# Editing a nanobody against a Tepidibacter helix-turn-helix protein

The site on this helix-turn-helix protein from Tepidibacter poses a mixed chemical problem. Its helices and loops present aliphatic and aromatic side chains interspersed with asparagines, lysines and backbone polar groups. A binder has to cover the greasy parts without leaving the polar ones short of partners.

Target sequence: MKDIISNRLKFIRLSLKMSQKNFSNFLNISLRTYQSIEQGRKHPGLITIIKIANKLGVSLDWLLGRDLKYIYGTDADIIELIKFKTSNKYQNK

Starting nanobody (VHH): QVQLQESGGGLVQAGGSLRLSCAASRSIFSSRFMNWYRQPPGMQRELVATISSSGSTNYADSVKGRFTISRDRARNTVYLQMNSLKPEDTGVYYCNAVFFNLPRMRMREYWGQGTQVTVSS

Predicted structure:
Amino acid sequence: MKDIISNRLKFIRLSLKMSQKNFSNFLNISLRTYQSIEQGRKHPGLITIIKIANKLGVSLDWLLGRDLKYIYGTDADIIELIKFKTSNKYQNK
Amino acid sequence: QVQLQESGGGLVQAGGSLRLSCAASRSIFSSRFMNWYRQPPGMQRELVATISSSGSTNYADSVKGRFTISRDRARNTVYLQMNSLKPEDTGVYYCNAVFFNLPRMRMREYWGQGTQVTVSS
Repeated sequence: MKDIISNRLKFIRLSLKMSQKNFSNFLNISLRTYQSIEQGRKHPGLITIIKIANKLGVSLDWLLGRDLKYIYGTDADIIELIKFKTSNKYQNK
Repeated sequence: QVQLQESGGGLVQAGGSLRLSCAASRSIFSSRFMNWYRQPPGMQRELVATISSSGSTNYADSVKGRFTISRDRARNTVYLQMNSLKPEDTGVYYCNAVFFNLPRMRMREYWGQGTQVTVSS
């Protein structure tokens, strides 16, 4: 059974067109451990997931799949959402 | 629209060095990842180097220890320092910027037009 962490790590890896070996090297974790995490056989420990998030530059809330309704609506989140919409939807052509 | 412009390619003797530059022309340059790819003659495009927004780097095994990717945020420019060049490094080098909409699980990427690197023996 795959979980949210597995799906999101795979999404980034495939977006970067990396093999599991290359991606595990990038994350500085063993290939065997990474494969277990991506296949959903094993969850990363607390220190490992923080290390992964820092390496990838993603929030723990996103990586862990925290429901946006519990974090959405802070001033910082709203500012980042506005910046994202402006840069993607209304960029000059 | 983000436009990427590579420069610094050319002809160089084996063992030589080149520095490639990739500059964004008119947009906010806040990508999650910047990449260098290369396409050798008659082959598929391959990933050479990656730098994340946090500064973490990754390299293809064939270039580790010889190539260095770096980023100048103030100038919206990414560099690829290529040392100890070999004939097999010959190809068109492309800059690639990757943006994510993480909540929606979407990515958007931009490519430069490429710069030719030719390494003669």

Residues are numbered sequentially along each chain, not by an antibody scheme. All structures here are computed, and the effect of every edit is inferred from those predictions rather than measured.

In the starting model, the binder's CDR1 places Phe33 against target Ile12, Leu16, Phe26 and Leu56, while binder Arg32 hydrogen-bonds to the backbone of target Gly57. CDR2 lies along target Phe26, Asn54 and Lys55. CDR3 covers target Arg8, Phe11, Ser15, Val58 and Trp62, and its Glu109 forms a salt bridge with target Lys17. Each variant is built on, and compared with, the best design so far, which I call the template. Edits always refer to the binder.

## N58W

N58W, in CDR2, is predicted to be beneficial. The original asparagine rests only on target Phe26. Tryptophan keeps that contact, extends over target Met18 and Asn22, and hydrogen-bonds to the Asn22 backbone. An indole offers a broad nonpolar face with an NH donor on its edge, which plausibly suits a patch that is part greasy and part polar. This variant becomes the template.

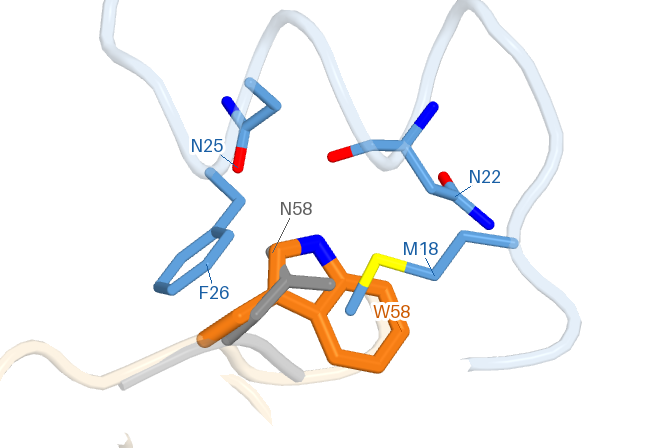
N58W is shown with target Met18, Asn22, Asn25 and Phe26, with the old side chain gray, the new one orange and target residues blue, as in all the close-ups. Throughout, dashed lines are the polar contacts of just the one model drawn; a bond that most other predictions lack is treated as absent in the text.

## S53N

With S53N, also in CDR2, predicted binding is unchanged. Serine only grazes target Leu56 and Gly57, and asparagine does the same. The amide finds no hydrogen-bond partner on the target, so this looks like an exchange of small polar groups at the rim. The template keeps serine.

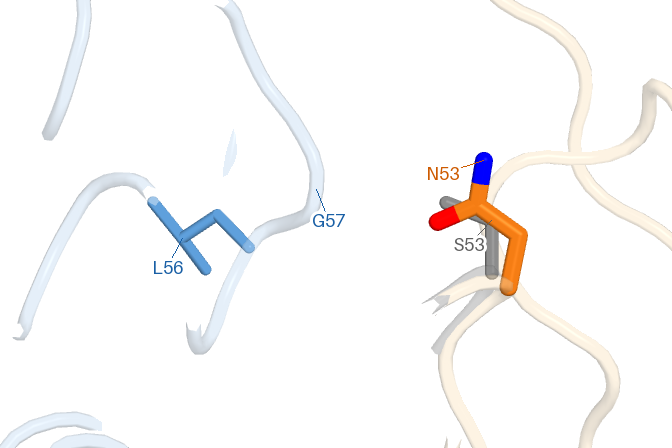
S53N is shown beside target Leu56 and Gly57.

## P103R

The CDR3 edit P103R is predicted to be neutral. Proline makes glancing contact with target Trp62, and arginine brushes both Trp62 and Leu68 without settling on either. Apparently neither the rigid ring nor the added charge matters much here, and the edit is set aside.

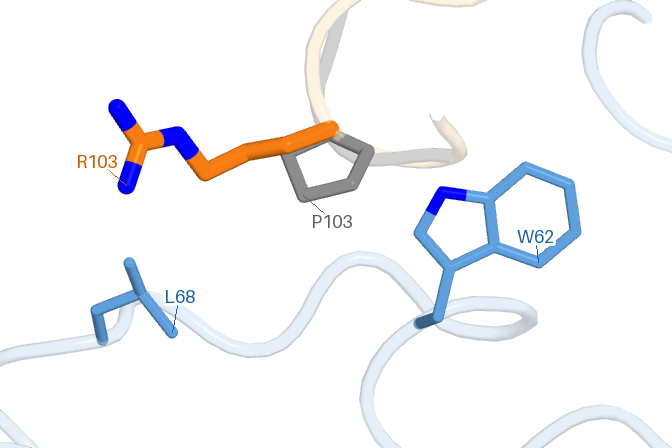
P103R is shown near target Trp62 and Leu68.

## S52Y

S52Y is expected to reduce affinity sharply. In the template, this CDR2 serine hydrogen-bonds to the backbone of target Lys55. With tyrosine, the complex cannot be modelled reliably, so there are no new contacts to interpret. My inference is that a phenol ring does not fit where a short hydroxyl sits so close to the target's main chain. Serine stays.

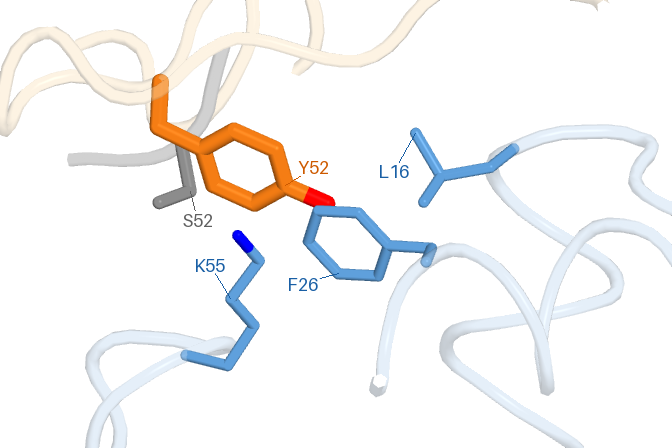
S52Y is drawn with target Leu16, Phe26 and Lys55.

## F33V/S56G/F100W

Predicted affinity falls steeply with F33V/S56G/F100W, which alters all three CDRs. In the template, binder Phe33 fills the hydrophobic patch described above, Ser56 sits on target Phe26 and Lys55 and bonds to the Lys55 backbone, and Phe100 lies on target Phe11 and Ser15.

The variant yields no trustworthy binding geometry. Valine removes an aromatic ring, glycine removes a side chain and loosens the loop, and tryptophan demands more room. Any of these could be costly, and their effects cannot be separated. None is kept.

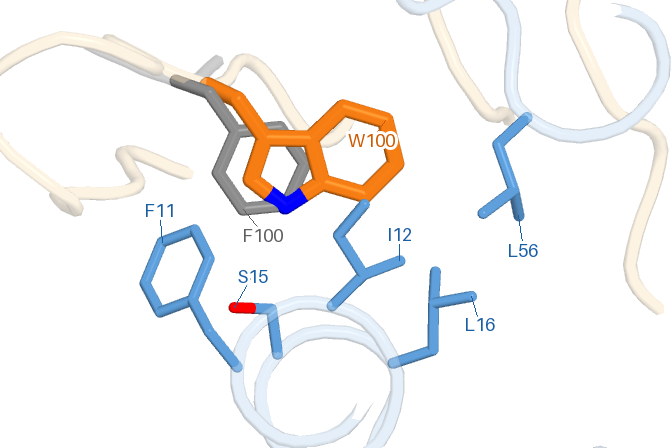
The F100W edit of this variant is drawn with target Phe11, Ile12, Ser15, Leu16 and Leu56.

## S56K

S56K is predicted to weaken binding. Lysine at this CDR2 position still touches target Phe26, but it loses serine's packing and hydrogen bond with target Lys55. Binder Ser52 and Ser54 also lose their bonds to the Lys55 backbone, and binder Phe33 leaves target Leu56. A long cation beside a target lysine probably pushes the loop out of position, so the template is retained.

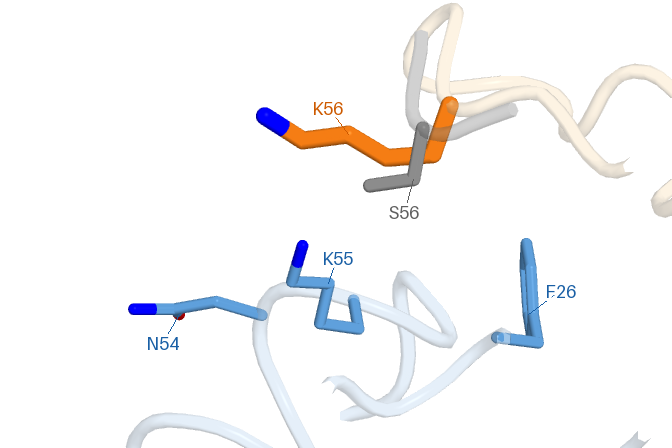
S56K is shown with target Phe26, Asn54 and Lys55.

## S56R

For S56R, predicted binding is greatly reduced. Arginine lies on target Phe26 and hydrogen-bonds to its backbone, but brings its positive charge close to target Lys55. Serine's own contacts with Lys55 disappear, as do the bonds from binder Ser52 to target Lys55 and from binder Ser54 to target Asn54. Binder Phe33 again leaves target Leu56.

Both basic substitutions suggest that length and positive charge are poorly tolerated here, even when they come with a new hydrogen bond. Ser56 remains.

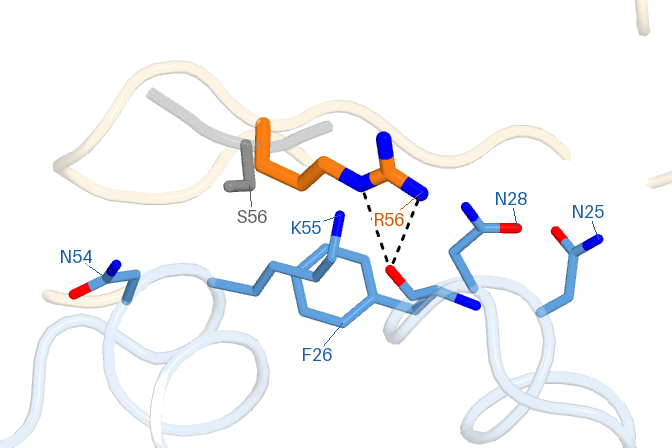
S56R is shown among target Asn25, Phe26, Asn28, Asn54 and Lys55.

## S54V

S54V, in CDR2, is expected to enhance affinity. Serine hydrogen-bonds to the backbones of target Asn54 and Lys55, whereas valine leans on target Gly57. The variant also gives up the bond from binder Ser52 to target Lys55 and the contact of binder Phe33 with target Leu56.

The contacts alone do not explain the gain. Possibly the exposed hydrogen bonds are worth little in competition with water, while glycine leaves an open surface for a compact nonpolar group. The template now carries N58W/S54V.

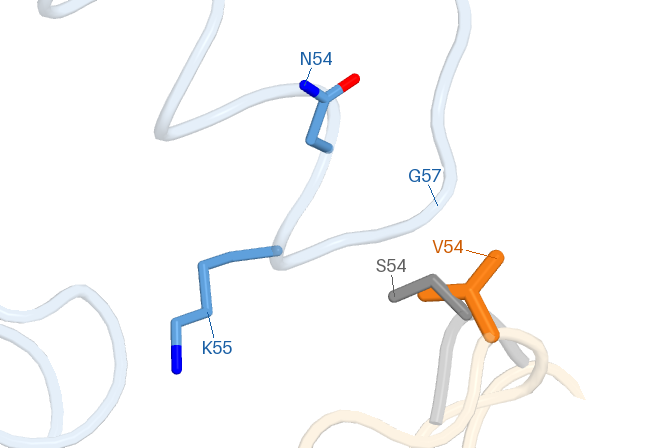
S54V is shown with target Asn54, Lys55 and Gly57.

## L102D

The CDR3 edit L102D is predicted to be deleterious. Leucine packs against target Val58 and Trp62, and its backbone hydrogen-bonds to Trp62. Aspartate preserves both Trp62 interactions but loses Val58. Nearby, binder Phe100 trades target Ser15 for Trp62, binder Met107 gains target Phe11, and binder Phe33 regains target Leu56.

The likely cost is a carboxylate partly shielded from water against a hydrophobic surface, which the rearranged packing does not offset. Leucine is kept.

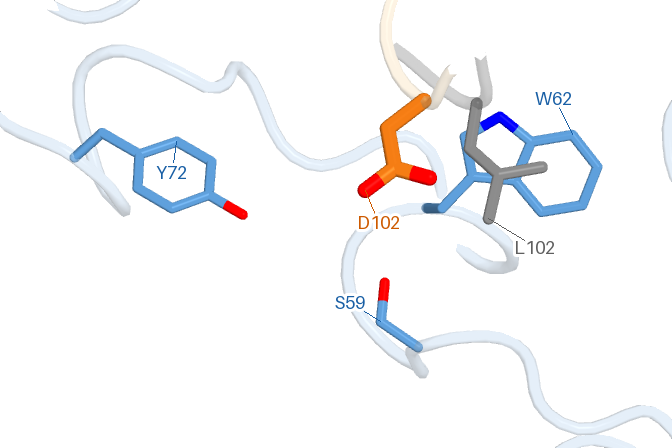
L102D is shown with target Ser59, Trp62 and Tyr72, with the old binder superposed on the new pose.

## W58R

Predicted affinity drops markedly with W58R. In the current template, binder Trp58 spans target Met18, Asn22, Asn25 and Phe26, hydrogen-bonding to the Asn22 backbone and to Asn25. Arginine touches Asn22 and Phe26 and bonds to Asn22, but leaves Met18 and Asn25. Binder Phe33 also loses target Ile12. A flexible, charged side chain seems a poor substitute for the indole's nonpolar face, and the edit is dropped.

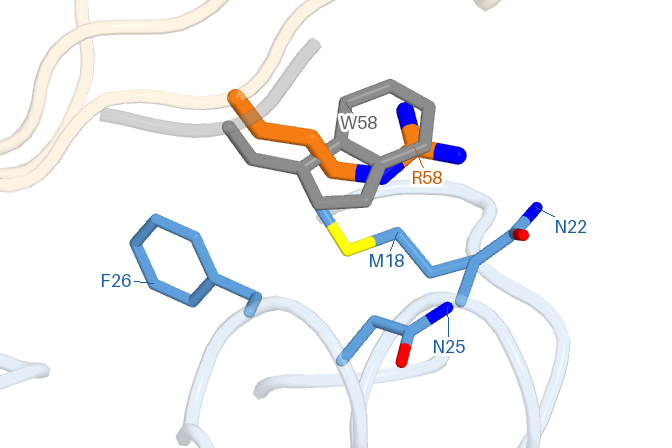
W58R is shown with target Met18, Asn22, Asn25 and Phe26.

## R32M/V54L/L102W

R32M/V54L/L102W is predicted to weaken binding substantially. In CDR1, methionine replaces arginine's hydrogen bond to the target Gly57 backbone with packing on target Ile12 and Val58. In CDR2, leucine touches target Asn54 as well as Gly57. In CDR3, tryptophan lies on target Trp62 and Leu68, losing Val58 and the backbone hydrogen bond to Trp62. The bond to the target Lys55 backbone also passes from binder Ser56 to Ser52.

New hydrophobic contacts evidently do not guarantee a better prediction. Lost hydrogen bonds or excess bulk may be responsible, but no single edit can be blamed. The template stands.

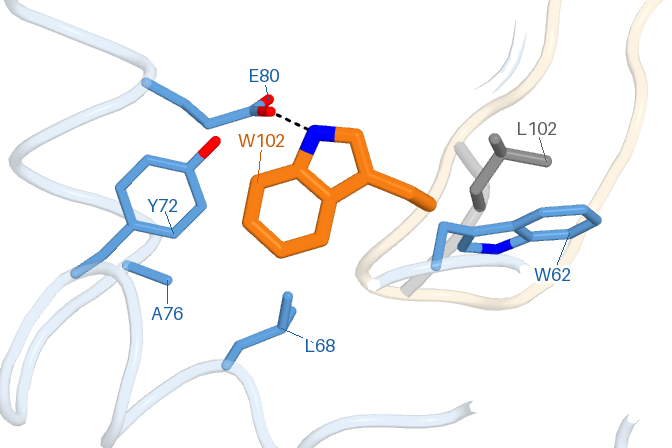
The L102W edit is shown with target Trp62, Leu68, Tyr72, Ala76 and Glu80, with the old binder overlaid on the new pose.

## L102M

L102M leaves predicted binding essentially unchanged. Methionine reproduces leucine's packing on target Val58 and Trp62, along with the backbone hydrogen bond to Trp62. Taken with the aspartate variant, this suggests that a medium-sized nonpolar side chain matters more than its exact shape. The template keeps leucine.

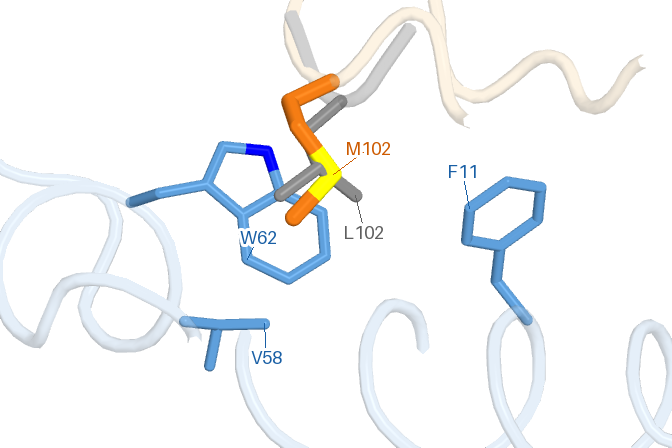
L102M is shown with target Phe11, Val58 and Trp62.

## S53T

S53T is predicted to be neutral. Serine just skims target Gly57 in this template, and threonine makes no persistent contact with the target. As with asparagine, the position appears too peripheral for a modest change to register. The edit is not carried forward.

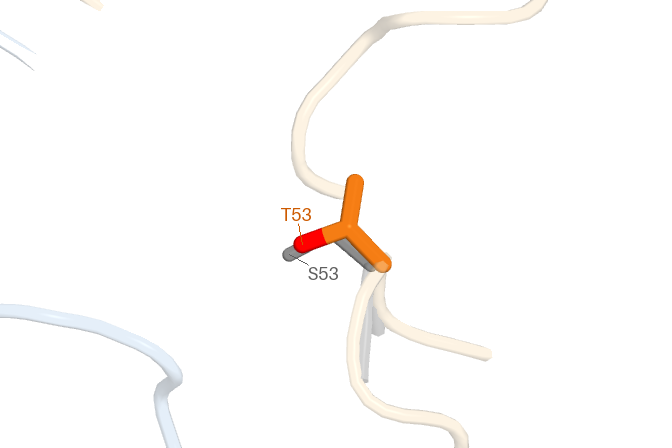
S53T is shown with the old binder superposed on the new pose and no target residue near enough to draw.

## W58L

W58L is expected to reduce affinity. Leucine reaches the same target residues as tryptophan, Met18, Asn22, Asn25 and Phe26, but its side chain cannot hydrogen-bond, and the bonds to both asparagines vanish. Binder Val98 gains target Leu16, while binder Phe33 loses target Ile12 and framework Leu47 loses target Met18.

The penalty is smaller than with arginine. I infer that nonpolar coverage supplies part of tryptophan's value, with its size and hydrogen bonding supplying the rest. Trp58 stays.

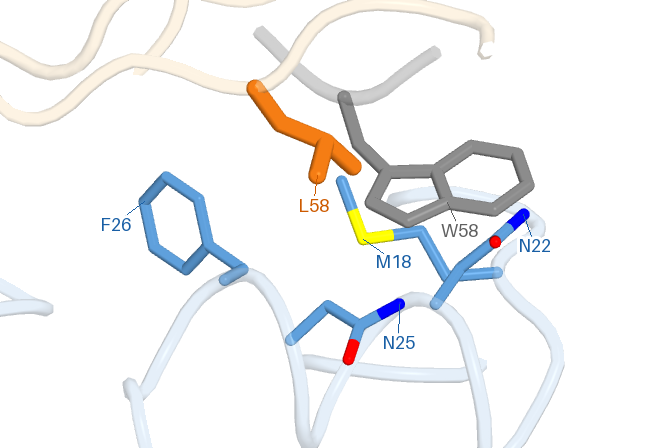
W58L is shown with target Met18, Asn22, Asn25 and Phe26.

## S53N/V98I/P103R

Predicted binding is improved by S53N/V98I/P103R. In CDR3, Val98 has no lasting target contact, whereas isoleucine, longer by one carbon, reaches target Leu16. Binder Asn53 only skirts target Leu56 and Gly57, and binder Arg103 stays at the fringe of target Trp62. Binder Leu102 loses target Val58, so that contact seems dispensable.

S53N and P103R are each predicted to be neutral on an earlier template, which makes V98I the likeliest contributor, perhaps by filling a small hydrophobic gap. It is not tested alone, however, so the gain belongs to the combination. All three edits enter the template.

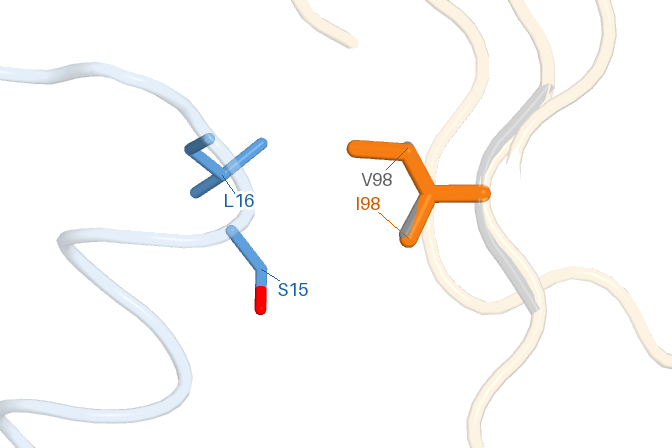
The V98I edit is shown with target Ser15 and Leu16, with the old binder overlaid on the new pose.

## N35Y

N35Y, in CDR1, is predicted to be strongly deleterious. Asparagine hardly reaches target Leu16, while tyrosine packs against it and hydrogen-bonds to its backbone. Binder Leu102 recovers target Val58, but binder Phe33 loses target Ile12.

The new contacts look attractive and do not account for the result. The ring may crowd the space around Leu16 and displace Phe33, whose Ile12 contact is also missing in W58R and W58L. Asparagine is retained.

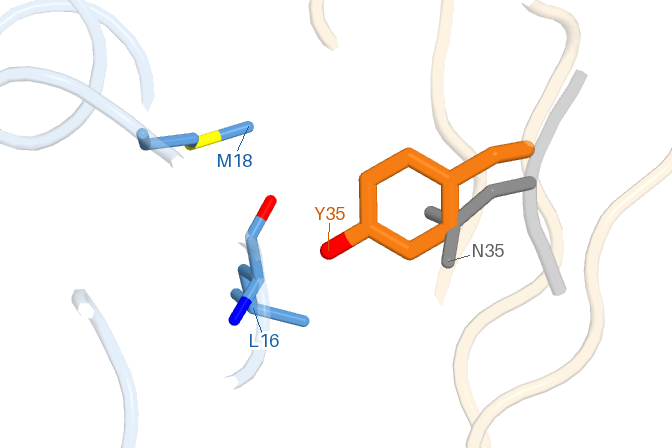
N35Y is shown with target Leu16 and Met18.

## W58N/F100I/R106E

With W58N/F100I/R106E, predicted affinity falls. Returning binder position 58 to asparagine shrinks its footprint to target Phe26 and removes its hydrogen bonds. In CDR3, isoleucine keeps target Phe11 but loses the Ile12 and Ser15 contacts of Phe100. Glu106, like the arginine it replaces, only grazes target Phe11, and binder Leu102 regains target Val58.

The reversion probably contributes, given the predicted benefit of N58W, but the shares of the three edits are unresolved. None is adopted.

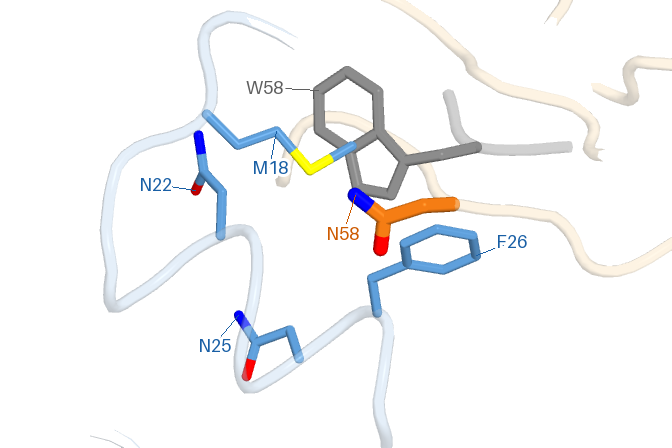
The W58N edit is shown with target Met18, Asn22, Asn25 and Phe26.

## The resulting design

The best design overall carries S53N/S54V/N58W/V98I/P103R. Its interface is modelled with confidence, and its predicted binding is greatly improved over the starting nanobody.

Final sequence: QVQLQESGGGLVQAGGSLRLSCAASRSIFSSRFMNWYRQPPGMQRELVATISNVGSTWYADSVKGRFTISRDRARNTVYLQMNSLKPEDTGVYYCNAIFFNLRRMRMREYWGQGTQVTVSS

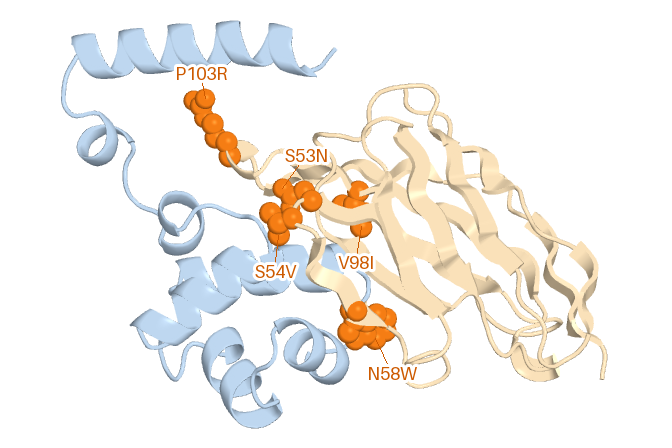
The whole final complex is shown with the target pale blue, the binder pale orange and the side chains that differ from the start as orange spheres.

## What this target wants from a binder

The predictions favor a well-fitted nonpolar core with polar contacts around it. The clearest preference is for tryptophan at binder position 58, covering target Met18 and Phe26 while bonding to Asn22 and Asn25. Binder Phe33 and Phe100 cover the target helix bearing Phe11, Ile12, Ser15 and Leu16, with Ile98 adding to the packing on Leu16, although none of these is tested alone.

Compact valine is favored at binder position 54, against target Gly57, and leucine or methionine at 102, against target Trp62. Binder Arg32, Leu47, Met105, Met107 and Glu109 also hold their contacts in the final model, but their individual worth is unknown. Positions 53 and 103 tolerate the substitutions tried.

The predictions argue against tyrosine at binder positions 35 and 52, basic side chains at 56 and arginine at 58, and aspartate at 102. Near the target's Lys55 backbone, they favor keeping the small serines at binder positions 52 and 56.